# Antibody Fv interactions with a SnoaL-like protein from Paenisporosarcina

The target is a SnoaL-like domain-containing protein from Paenisporosarcina. Its binding site is mostly helical, combining a hydrophobic patch with polar and charged side chains.

Target sequence: MKNQLTLIVAAKWQQYWNERNIDGLLKLTDEHVEVVDDKESNFGLQSLVKRIIRTGMTLKTLNSYVKEEKLVLKHRGIWKSDDGLVIKEAMIYSYIIMKNGKVAYLKQFECPEDAEAESGISIPIETKSTLSSYNT

Starting Fv: VH: QVQLQQSGPELEKPGASVKISCKASGYTFTDYLMNWVKQSHGKSLEWIGLIYPKWGATSYNQKFRGKATLTVDKSSSTAYMDLLSLTSEDSAVYFCARADIDTFSMDYWGSGTPVTVSS VL: DIELTQSPAIMSASPGEKVTMTCSASSSLDYVHWYQQKSGTSPKRWIYDTSNLASGVPGRFSGSGSGNSYSLTISSVEAEDDATYYCQQTILFPSTFGSGTKVEIK

Structure prediction before any mutation:
Amino acid sequence: MKNQLTLIVAAKWQQYWNERNIDGLLKLTDEHVEVVDDKESNFGLQSLVKRIIRTGMTLKTLNSYVKEEKLVLKHRGIWKSDDGLVIKEAMIYSYIIMKNGKVAYLKQFECPEDAEAESGISIPIETKSTLSSYNT
Amino acid sequence: QVQLQQSGPELEKPGASVKISCKASGYTFTDYLMNWVKQSHGKSLEWIGLIYPKWGATSYNQKFRGKATLTVDKSSSTAYMDLLSLTSEDSAVYFCARADIDTFSMDYWGSGTPVTVSS
Amino acid sequence: DIELTQSPAIMSASPGEKVTMTCSASSSLDYVHWYQQKSGTSPKRWIYDTSNLASGVPGRFSGSGSGNSYSLTISSVEAEDDATYYCQQTILFPSTFGSGTKVEIK
Repeated sequence: MKNQLTLIVAAKWQQYWNERNIDGLLKLTDEHVEVVDDKESNFGLQSLVKRIIRTGMTLKTLNSYVKEEKLVLKHRGIWKSDDGLVIKEAMIYSYIIMKNGKVAYLKQFECPEDAEAESGISIPIETKSTLSSYNT
Repeated sequence: QVQLQQSGPELEKPGASVKISCKASGYTFTDYLMNWVKQSHGKSLEWIGLIYPKWGATSYNQKFRGKATLTVDKSSSTAYMDLLSLTSEDSAVYFCARADIDTFSMDYWGSGTPVTVSS
Repeated sequence: DIELTQSPAIMSASPGEKVTMTCSASSSLDYVHWYQQKSGTSPKRWIYDTSNLASGVPGRFSGSGSGNSYSLTISSVEAEDDATYYCQQTILFPSTFGSGTKVEIK
């Protein structure tokens, strides 16, 4: 039940992120949420809103890894210019901690080893068969 | 010079709708938040919501959900607010106000659009 | 919703007096903003992030506070300071304003 609820909240959170639905994200986010940007922790709902506003990224979740209240979402991140041109693509690993069914912590990585080290969640090494599963 | 030019006063009957415009100039429209604020006759300010023009992202005060809708036209650097199903309680001055992303403080305000709802 | 209670609602002052007004929050905040509104005009950003003066704001104004209690002080009021001052929080959603403090200069 906890793992299923965590996955449902994460899927809805990703949907709201891609839609730029601020109010939807706030409903799924703890009011004291910690949002980590590089080495700095920022706290509160305003910090999440700032992250959404400042990034021009959408996320396609490829895998999710859950351990109790912690999860890592493996995404393909896509950044577009105002003209709709893709200017960056990268694998993004979102480390999320849940508290009472809400997102209470967010830190994003490009390096899976760093996400594994900080979360304590094993993230399988990518293989050639994994690459063939990407949508284009 | 940053300017926010709002549309003129509105006189409407109950049940009508109105669309208020806020044309921005003197800055990059898509780099700042646009807020809307209600000031009822001689009373305090009420935050209606905000829109981020680059992505169309919005947040609303729950009190105004279903009453107000925020949109933008990036090509004309214009923000809009639609007010639906007007009642006498909607009679107020409505401001657009630009906010920076770092503080969300409203550094430039429009001149205000008075809306009067009469029976 | 976070409630911001401003006190006093109305105050009178003579030129040269020091005045202080308060903004009390129903929950702890990291900072507040202040706006000045003169009769018949739009509000103007006056102080942001508790203590930073907006461009063009005279040095006689200052802001301070933390947590649940914030204040705006005018060290020596002048006639042009006759206005209503509003505090605002932008930390939680919805954003909220205080009810205002009207300063009347005699």

All structures and binding outcomes described here are computed, not measured. Numbering is sequential along each chain rather than by an antibody scheme. Binder residues are marked VH or VL, and unmarked residues belong to the target.

In the starting model, VH Leu33, Tyr52, Trp55, Ile101 and Phe104 surround Ile53, while VL Phe93 rests against Leu26 and Val49. Asp23 bonds to VH Ser59, Tyr60 and Arg65, and Gln46 to VL Tyr31 and Thr90. Each mutant is made from, and compared with, the working design, the highest-ranked sequence up to that point.

## The heavy-chain loops around Ile22 and Ile53

VH Thr58→Arg, in CDR-H2, leaves predicted affinity about the same. The threonine only grazes Arg20, Ile22 and Asp23. The arginine forms hydrogen bonds with Arg20 and Ile22, but these join backbone to backbone and make no use of its charged group, which may explain the lack of benefit. Threonine stays.

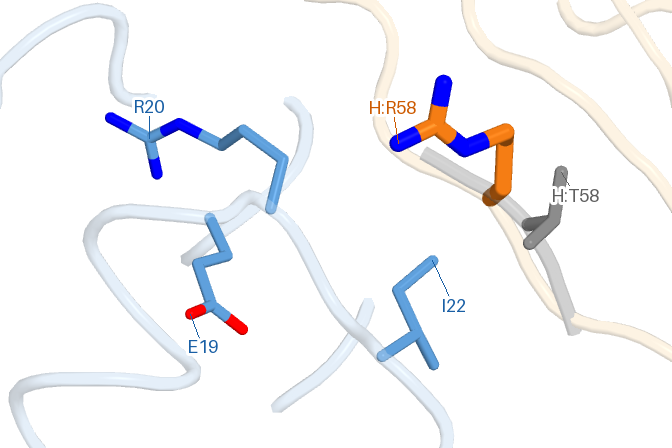
VH Thr58→Arg near target Glu19, Arg20 and Ile22, with the old side chain in gray, the new one in orange and the target in blue. Dashes in these pictures mark polar contacts in a single prediction; the discussion ignores those that don't recur across predictions.

VH Ile101→Thr, in CDR-H3, is predicted to improve binding. Isoleucine packs against Ile53 and Arg54. Threonine keeps the Ile53 contact and hydrogen-bonds to Arg54 through both its backbone and its side chain. Having a methyl and a hydroxyl probably suits this boundary between nonpolar and charged surface. The mutant becomes the working design.

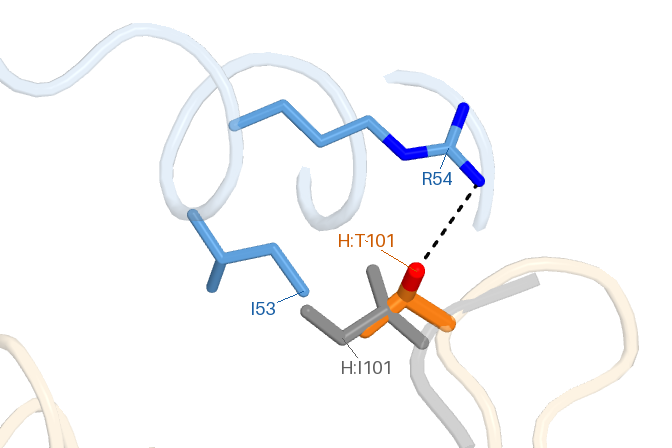
VH Ile101→Thr beside target Ile53 and Arg54.

On this new background, VH Thr58→Arg again ranks about level. The same backbone bonds to Arg20 and Ile22 replace the threonine's glancing contacts, while VL Phe93 loses touch with Leu45. The replacement is not adopted.

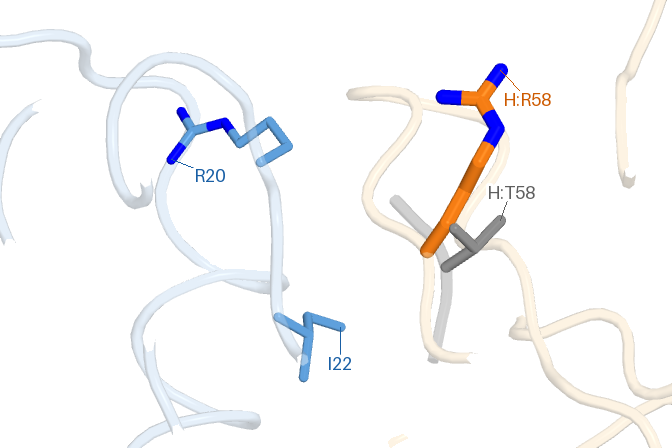
VH Thr58→Arg beside target Arg20 and Ile22.

Predicted affinity decreases with VH Trp55→Leu in CDR-H2. Tryptophan lies across Arg20, Ile53 and Gly56 and donates a hydrogen bond to the Ile53 backbone. Leucine still reaches Arg20 and Ile53, but it misses Gly56 and has no side-chain donor. A new contact between VH Phe104 and Ile53 apparently cannot make up for the broad indole ring, so tryptophan is kept.

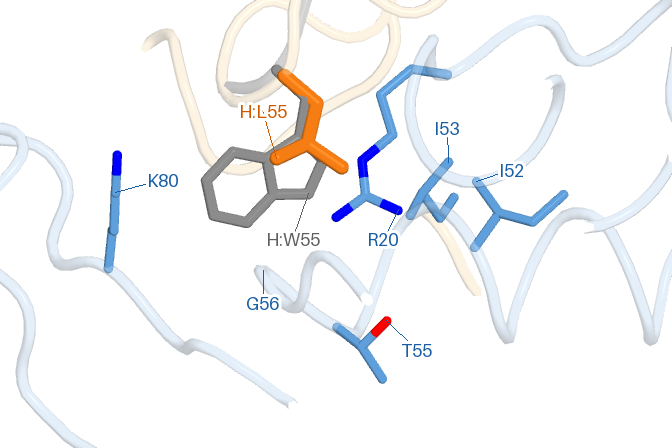
VH Trp55→Leu among target Arg20, Ile52, Ile53, Thr55, Gly56 and Lys80.

The mutant combining VH Thr101→Ser with VL Tyr31→Arg, in CDR-L1, shows little change in rank. Serine retains the Ile53 packing and the backbone bond to Arg54 but loses the side-chain bond. Arginine hydrogen-bonds to Gln46 as tyrosine does, although it brings a positive charge close to Lys50. The pair appears tolerated, but the separate effects are unknown and neither replacement is carried forward.

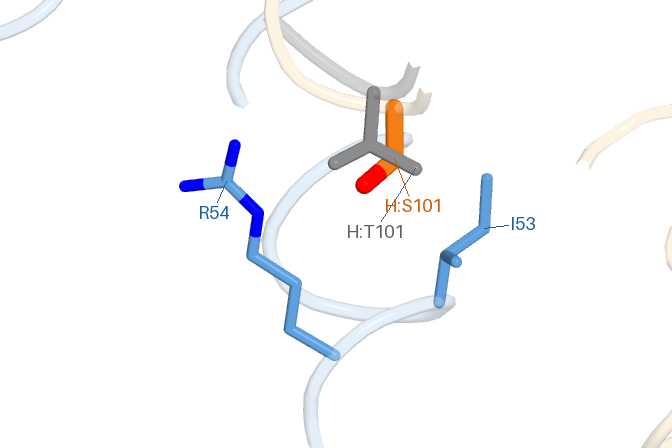
VH Thr101→Ser beside target Ile53 and Arg54.

VH Ala57→Gly, in CDR-H2, is predicted to impair binding. The alanine methyl packs against Ile22, whereas glycine only brushes Arg20 and Ile22. Removing the methyl probably costs a small hydrophobic contact and may also loosen the loop. Alanine remains.

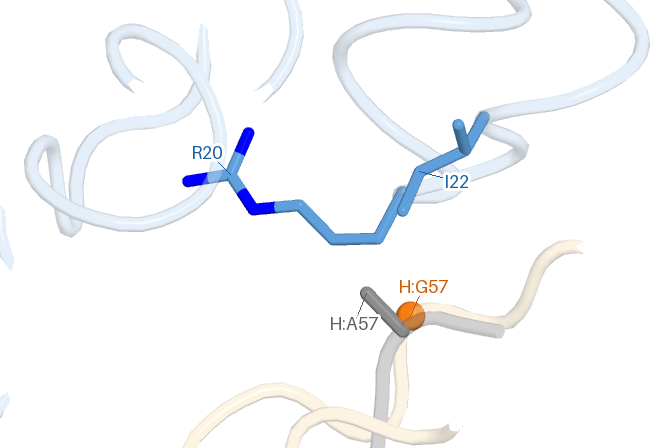
VH Ala57→Gly near target Arg20 and Ile22.

## CDR-L3 and the heavy-chain contact with Ile53

With VL Leu92→Gly in CDR-L3, predicted affinity increases. Leucine lies against Glu31, an acidic partner poorly matched to a hydrocarbon side chain. Glycine makes no lasting target contact, but the neighbouring VL Ile91 gains a backbone-to-backbone hydrogen bond with Gln46. Less bulk or greater backbone freedom may let the loop settle against the helix. Glycine enters the working design.

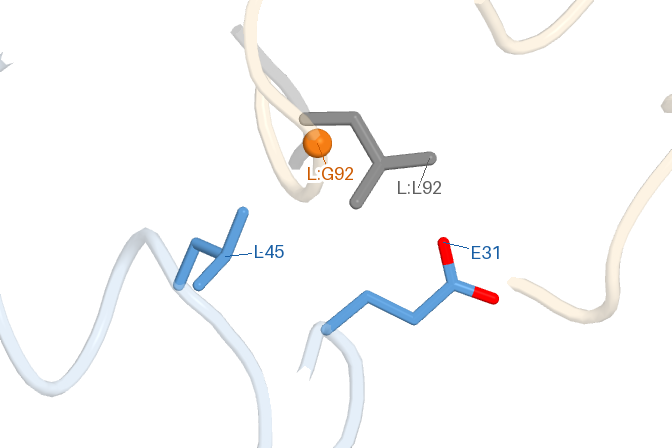
VL Leu92→Gly near target Glu31 and Leu45.

Pairing VH Thr30→Ala, in CDR-H1, with VH Trp55→Leu gives a mutant that ranks lower. Neither side chain at VH position 30 steadily touches the target. Leucine again packs on Arg20 and Ile53 while giving up the Gly56 contact and the bond to the Ile53 backbone. Since that replacement also ranks lower alone, it is the likelier cause. Both are discarded.

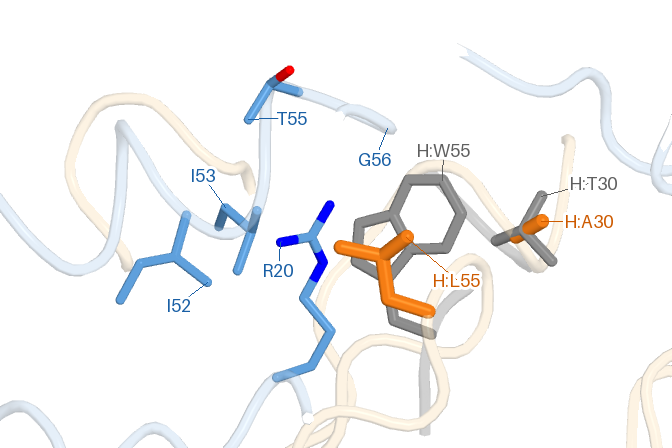
VH Trp55→Leu and VH Thr30→Ala, shown with target Arg20, Ile52, Ile53, Thr55 and Gly56.

Together, VL Ile91→Val and VL Phe93→Leu are predicted to impair binding severely. In the working design, VL Ile91 bonds to the Gln46 backbone and VL Phe93 covers Leu26, Leu45, Gln46 and Val49. The mutant cannot be placed reliably on the target, so its contacts are unknown. Shrinking both side chains may underfill the hydrophobic patch or unsettle CDR-L3, but neither can be blamed individually. The pair is rejected.

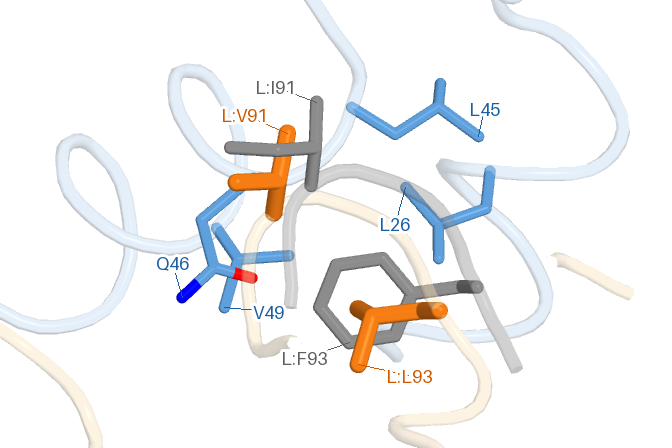
VL Phe93→Leu and VL Ile91→Val, shown with target Leu26, Leu45, Gln46 and Val49.

## The Ile22–Asp23 surface and the Gln46 helix

The mutant carrying VH Thr30→Ala and VH Tyr52→Ile ranks higher. VH position 30 still has no steady contact. In CDR-H2, tyrosine packs only on Ile53, whereas isoleucine bridges Ile22 and Ile53. VH Trp55 gains contact with target Ile52, and VL Ile91 adds a backbone bond to Leu45. These changes come with losses: VH Leu33 leaves Ile53, VH Ala57 leaves Ile22, and VH Trp55 gives up its hydrogen bond. The aliphatic bridge is a plausible source of the gain, although neither replacement is tested alone. Both join the working design.

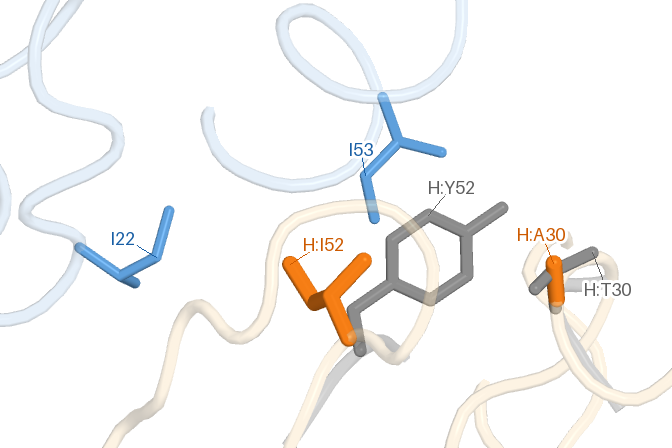
VH Tyr52→Ile and VH Thr30→Ala, shown with target Ile22 and Ile53.

VH Ser59→Tyr, in CDR-H2, sharply decreases predicted affinity. Serine packs on Ile22 and hydrogen-bonds to Asp23. Tyrosine touches Ile22, Asp23 and Leu26 but does not make that bond. Backbone bonds from VH Tyr60 to Asp23, and from VH Thr103 and VL Thr90 to Gln46, also disappear. This spread of losses suggests that the ring shifts the Fv on the target, and serine is retained.

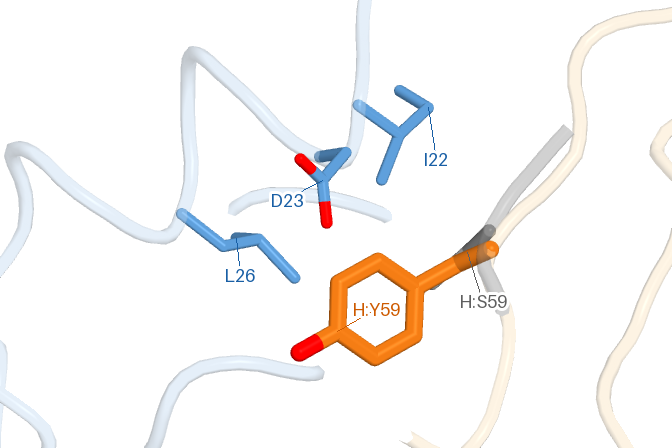
VH Ser59→Tyr beside target Ile22, Asp23 and Leu26.

A much lower rank follows VH Asp102→Pro in CDR-H3. Both residues make a backbone hydrogen bond to Lys50, so the direct contact does not explain the result. Elsewhere, VH Thr103 and VL Thr90 lose their bonds to Gln46, despite added packing by VH Leu33, Trp55 and Ala57. Proline may distort the loop, and it also removes a negative charge near the basic Lys50 and Arg54. Aspartate stays.

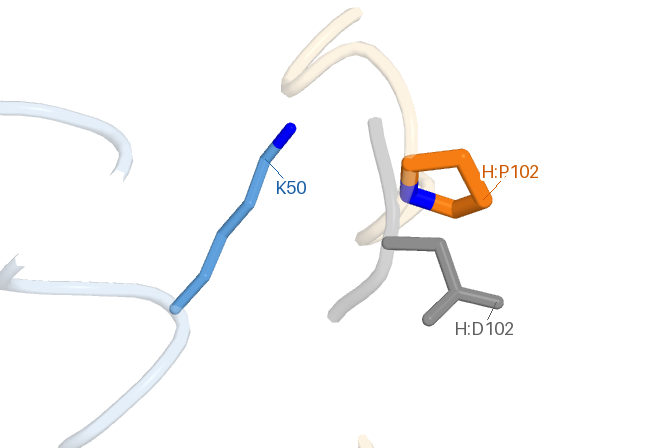
VH Asp102→Pro beside target Lys50.

For VH Lys54→Val combined with VH Ser59→Val, both in CDR-H2, predicted affinity decreases steeply. The lysine's marginal contact with Asp82 vanishes. VH Val59 packs on Ile22 and Leu26 but cannot replace the hydroxyl's bond to Asp23. VH Ile52 also loses Ile22, and backbone bonds from VH Asp102 to Lys50 and from VL Thr90 to Gln46 break. The resemblance to the tyrosine mutant points to VH position 59, without excluding a role for position 54. Neither replacement is kept.

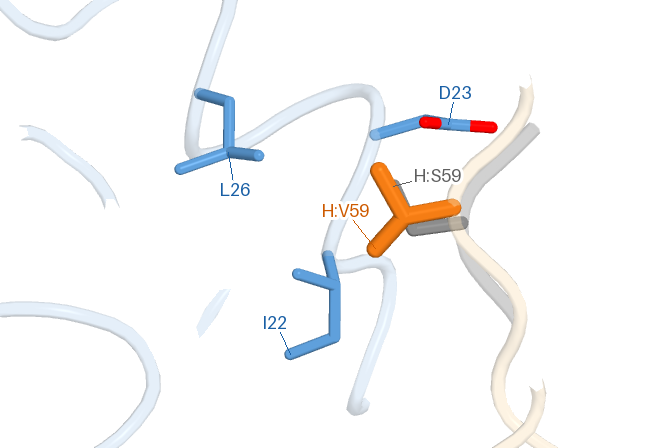
VH Ser59→Val beside target Ile22, Asp23 and Leu26.

VH Ile52→Val ranks lower than the working design. Valine, one carbon shorter, keeps Ile53 but no longer reaches Ile22. VH Leu33, Trp55 and Ala57 recover their earlier contacts, while VH Trp55 loses packing on target Ile52 and Ile53 and VL Thr90 loses its backbone bond to Gln46. As neither valine nor tyrosine packs on Ile22, the result supports the value of spanning both target isoleucines. Isoleucine is retained.

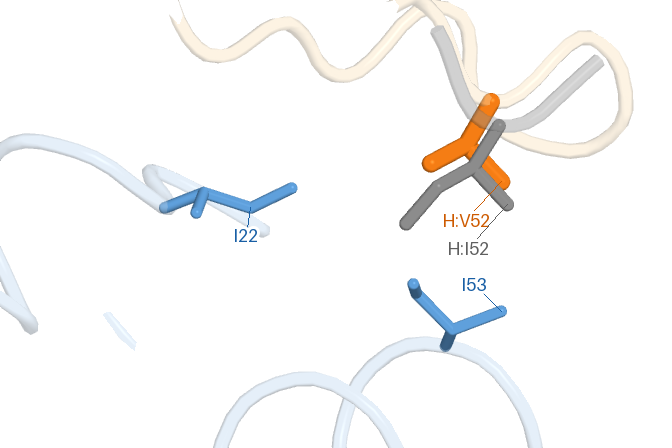
VH Ile52→Val near target Ile22 and Ile53.

## What the target asks of a binder

The best design carries VH Thr30→Ala, Tyr52→Ile and Ile101→Thr, together with VL Leu92→Gly. It ranks far higher than the starting Fv, and its interface is modelled with confidence.

Final Fv: VH: QVQLQQSGPELEKPGASVKISCKASGYTFADYLMNWVKQSHGKSLEWIGLIIPKWGATSYNQKFRGKATLTVDKSSSTAYMDLLSLTSEDSAVYFCARADTDTFSMDYWGSGTPVTVSS VL: DIELTQSPAIMSASPGEKVTMTCSASSSLDYVHWYQQKSGTSPKRWIYDTSNLASGVPGRFSGSGSGNSYSLTISSVEAEDDATYYCQQTIGFPSTFGSGTKVEIK

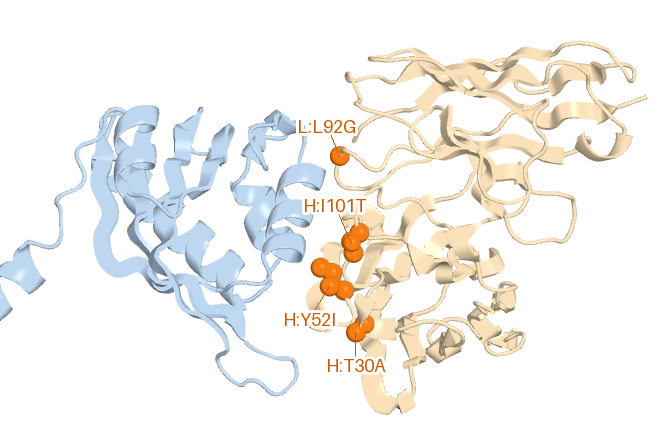
The whole final complex, with the target in pale blue, the binder in pale orange and side chains that differ from the start as orange spheres.

Over Ile22, Ile53 and Arg20, the predictions favor closely fitted nonpolar side chains: isoleucine at VH 52, tryptophan at VH 55 and alanine at VH 57. Threonine suits the edge of this patch at VH 101, although its bonds to Arg54 do not persist in the final model. VH Phe104 and VL Phe93 supply aromatic cover around Val49, and glycine is preferred to leucine at VL 92.

The polar anchors are Asp23 and Gln46. Asp23 appears to need a small hydroxyl side chain at VH 59, supported by the VH Tyr60 backbone and a salt bridge from VH Arg65. Gln46 is held by VL Tyr31 and Thr90 and by the backbones of VL Ile91 and VH Thr103, while VH Asp102 bonds to Lys50.

The predictions argue against bulky or nonpolar residues at VH 59, proline at VH 102, the smaller side chains tried at VH 52, 55 and 57, and shrinking VL 91 and 93 together. Extra packing is not favored when it costs the hydrogen bonds to Asp23 and Gln46.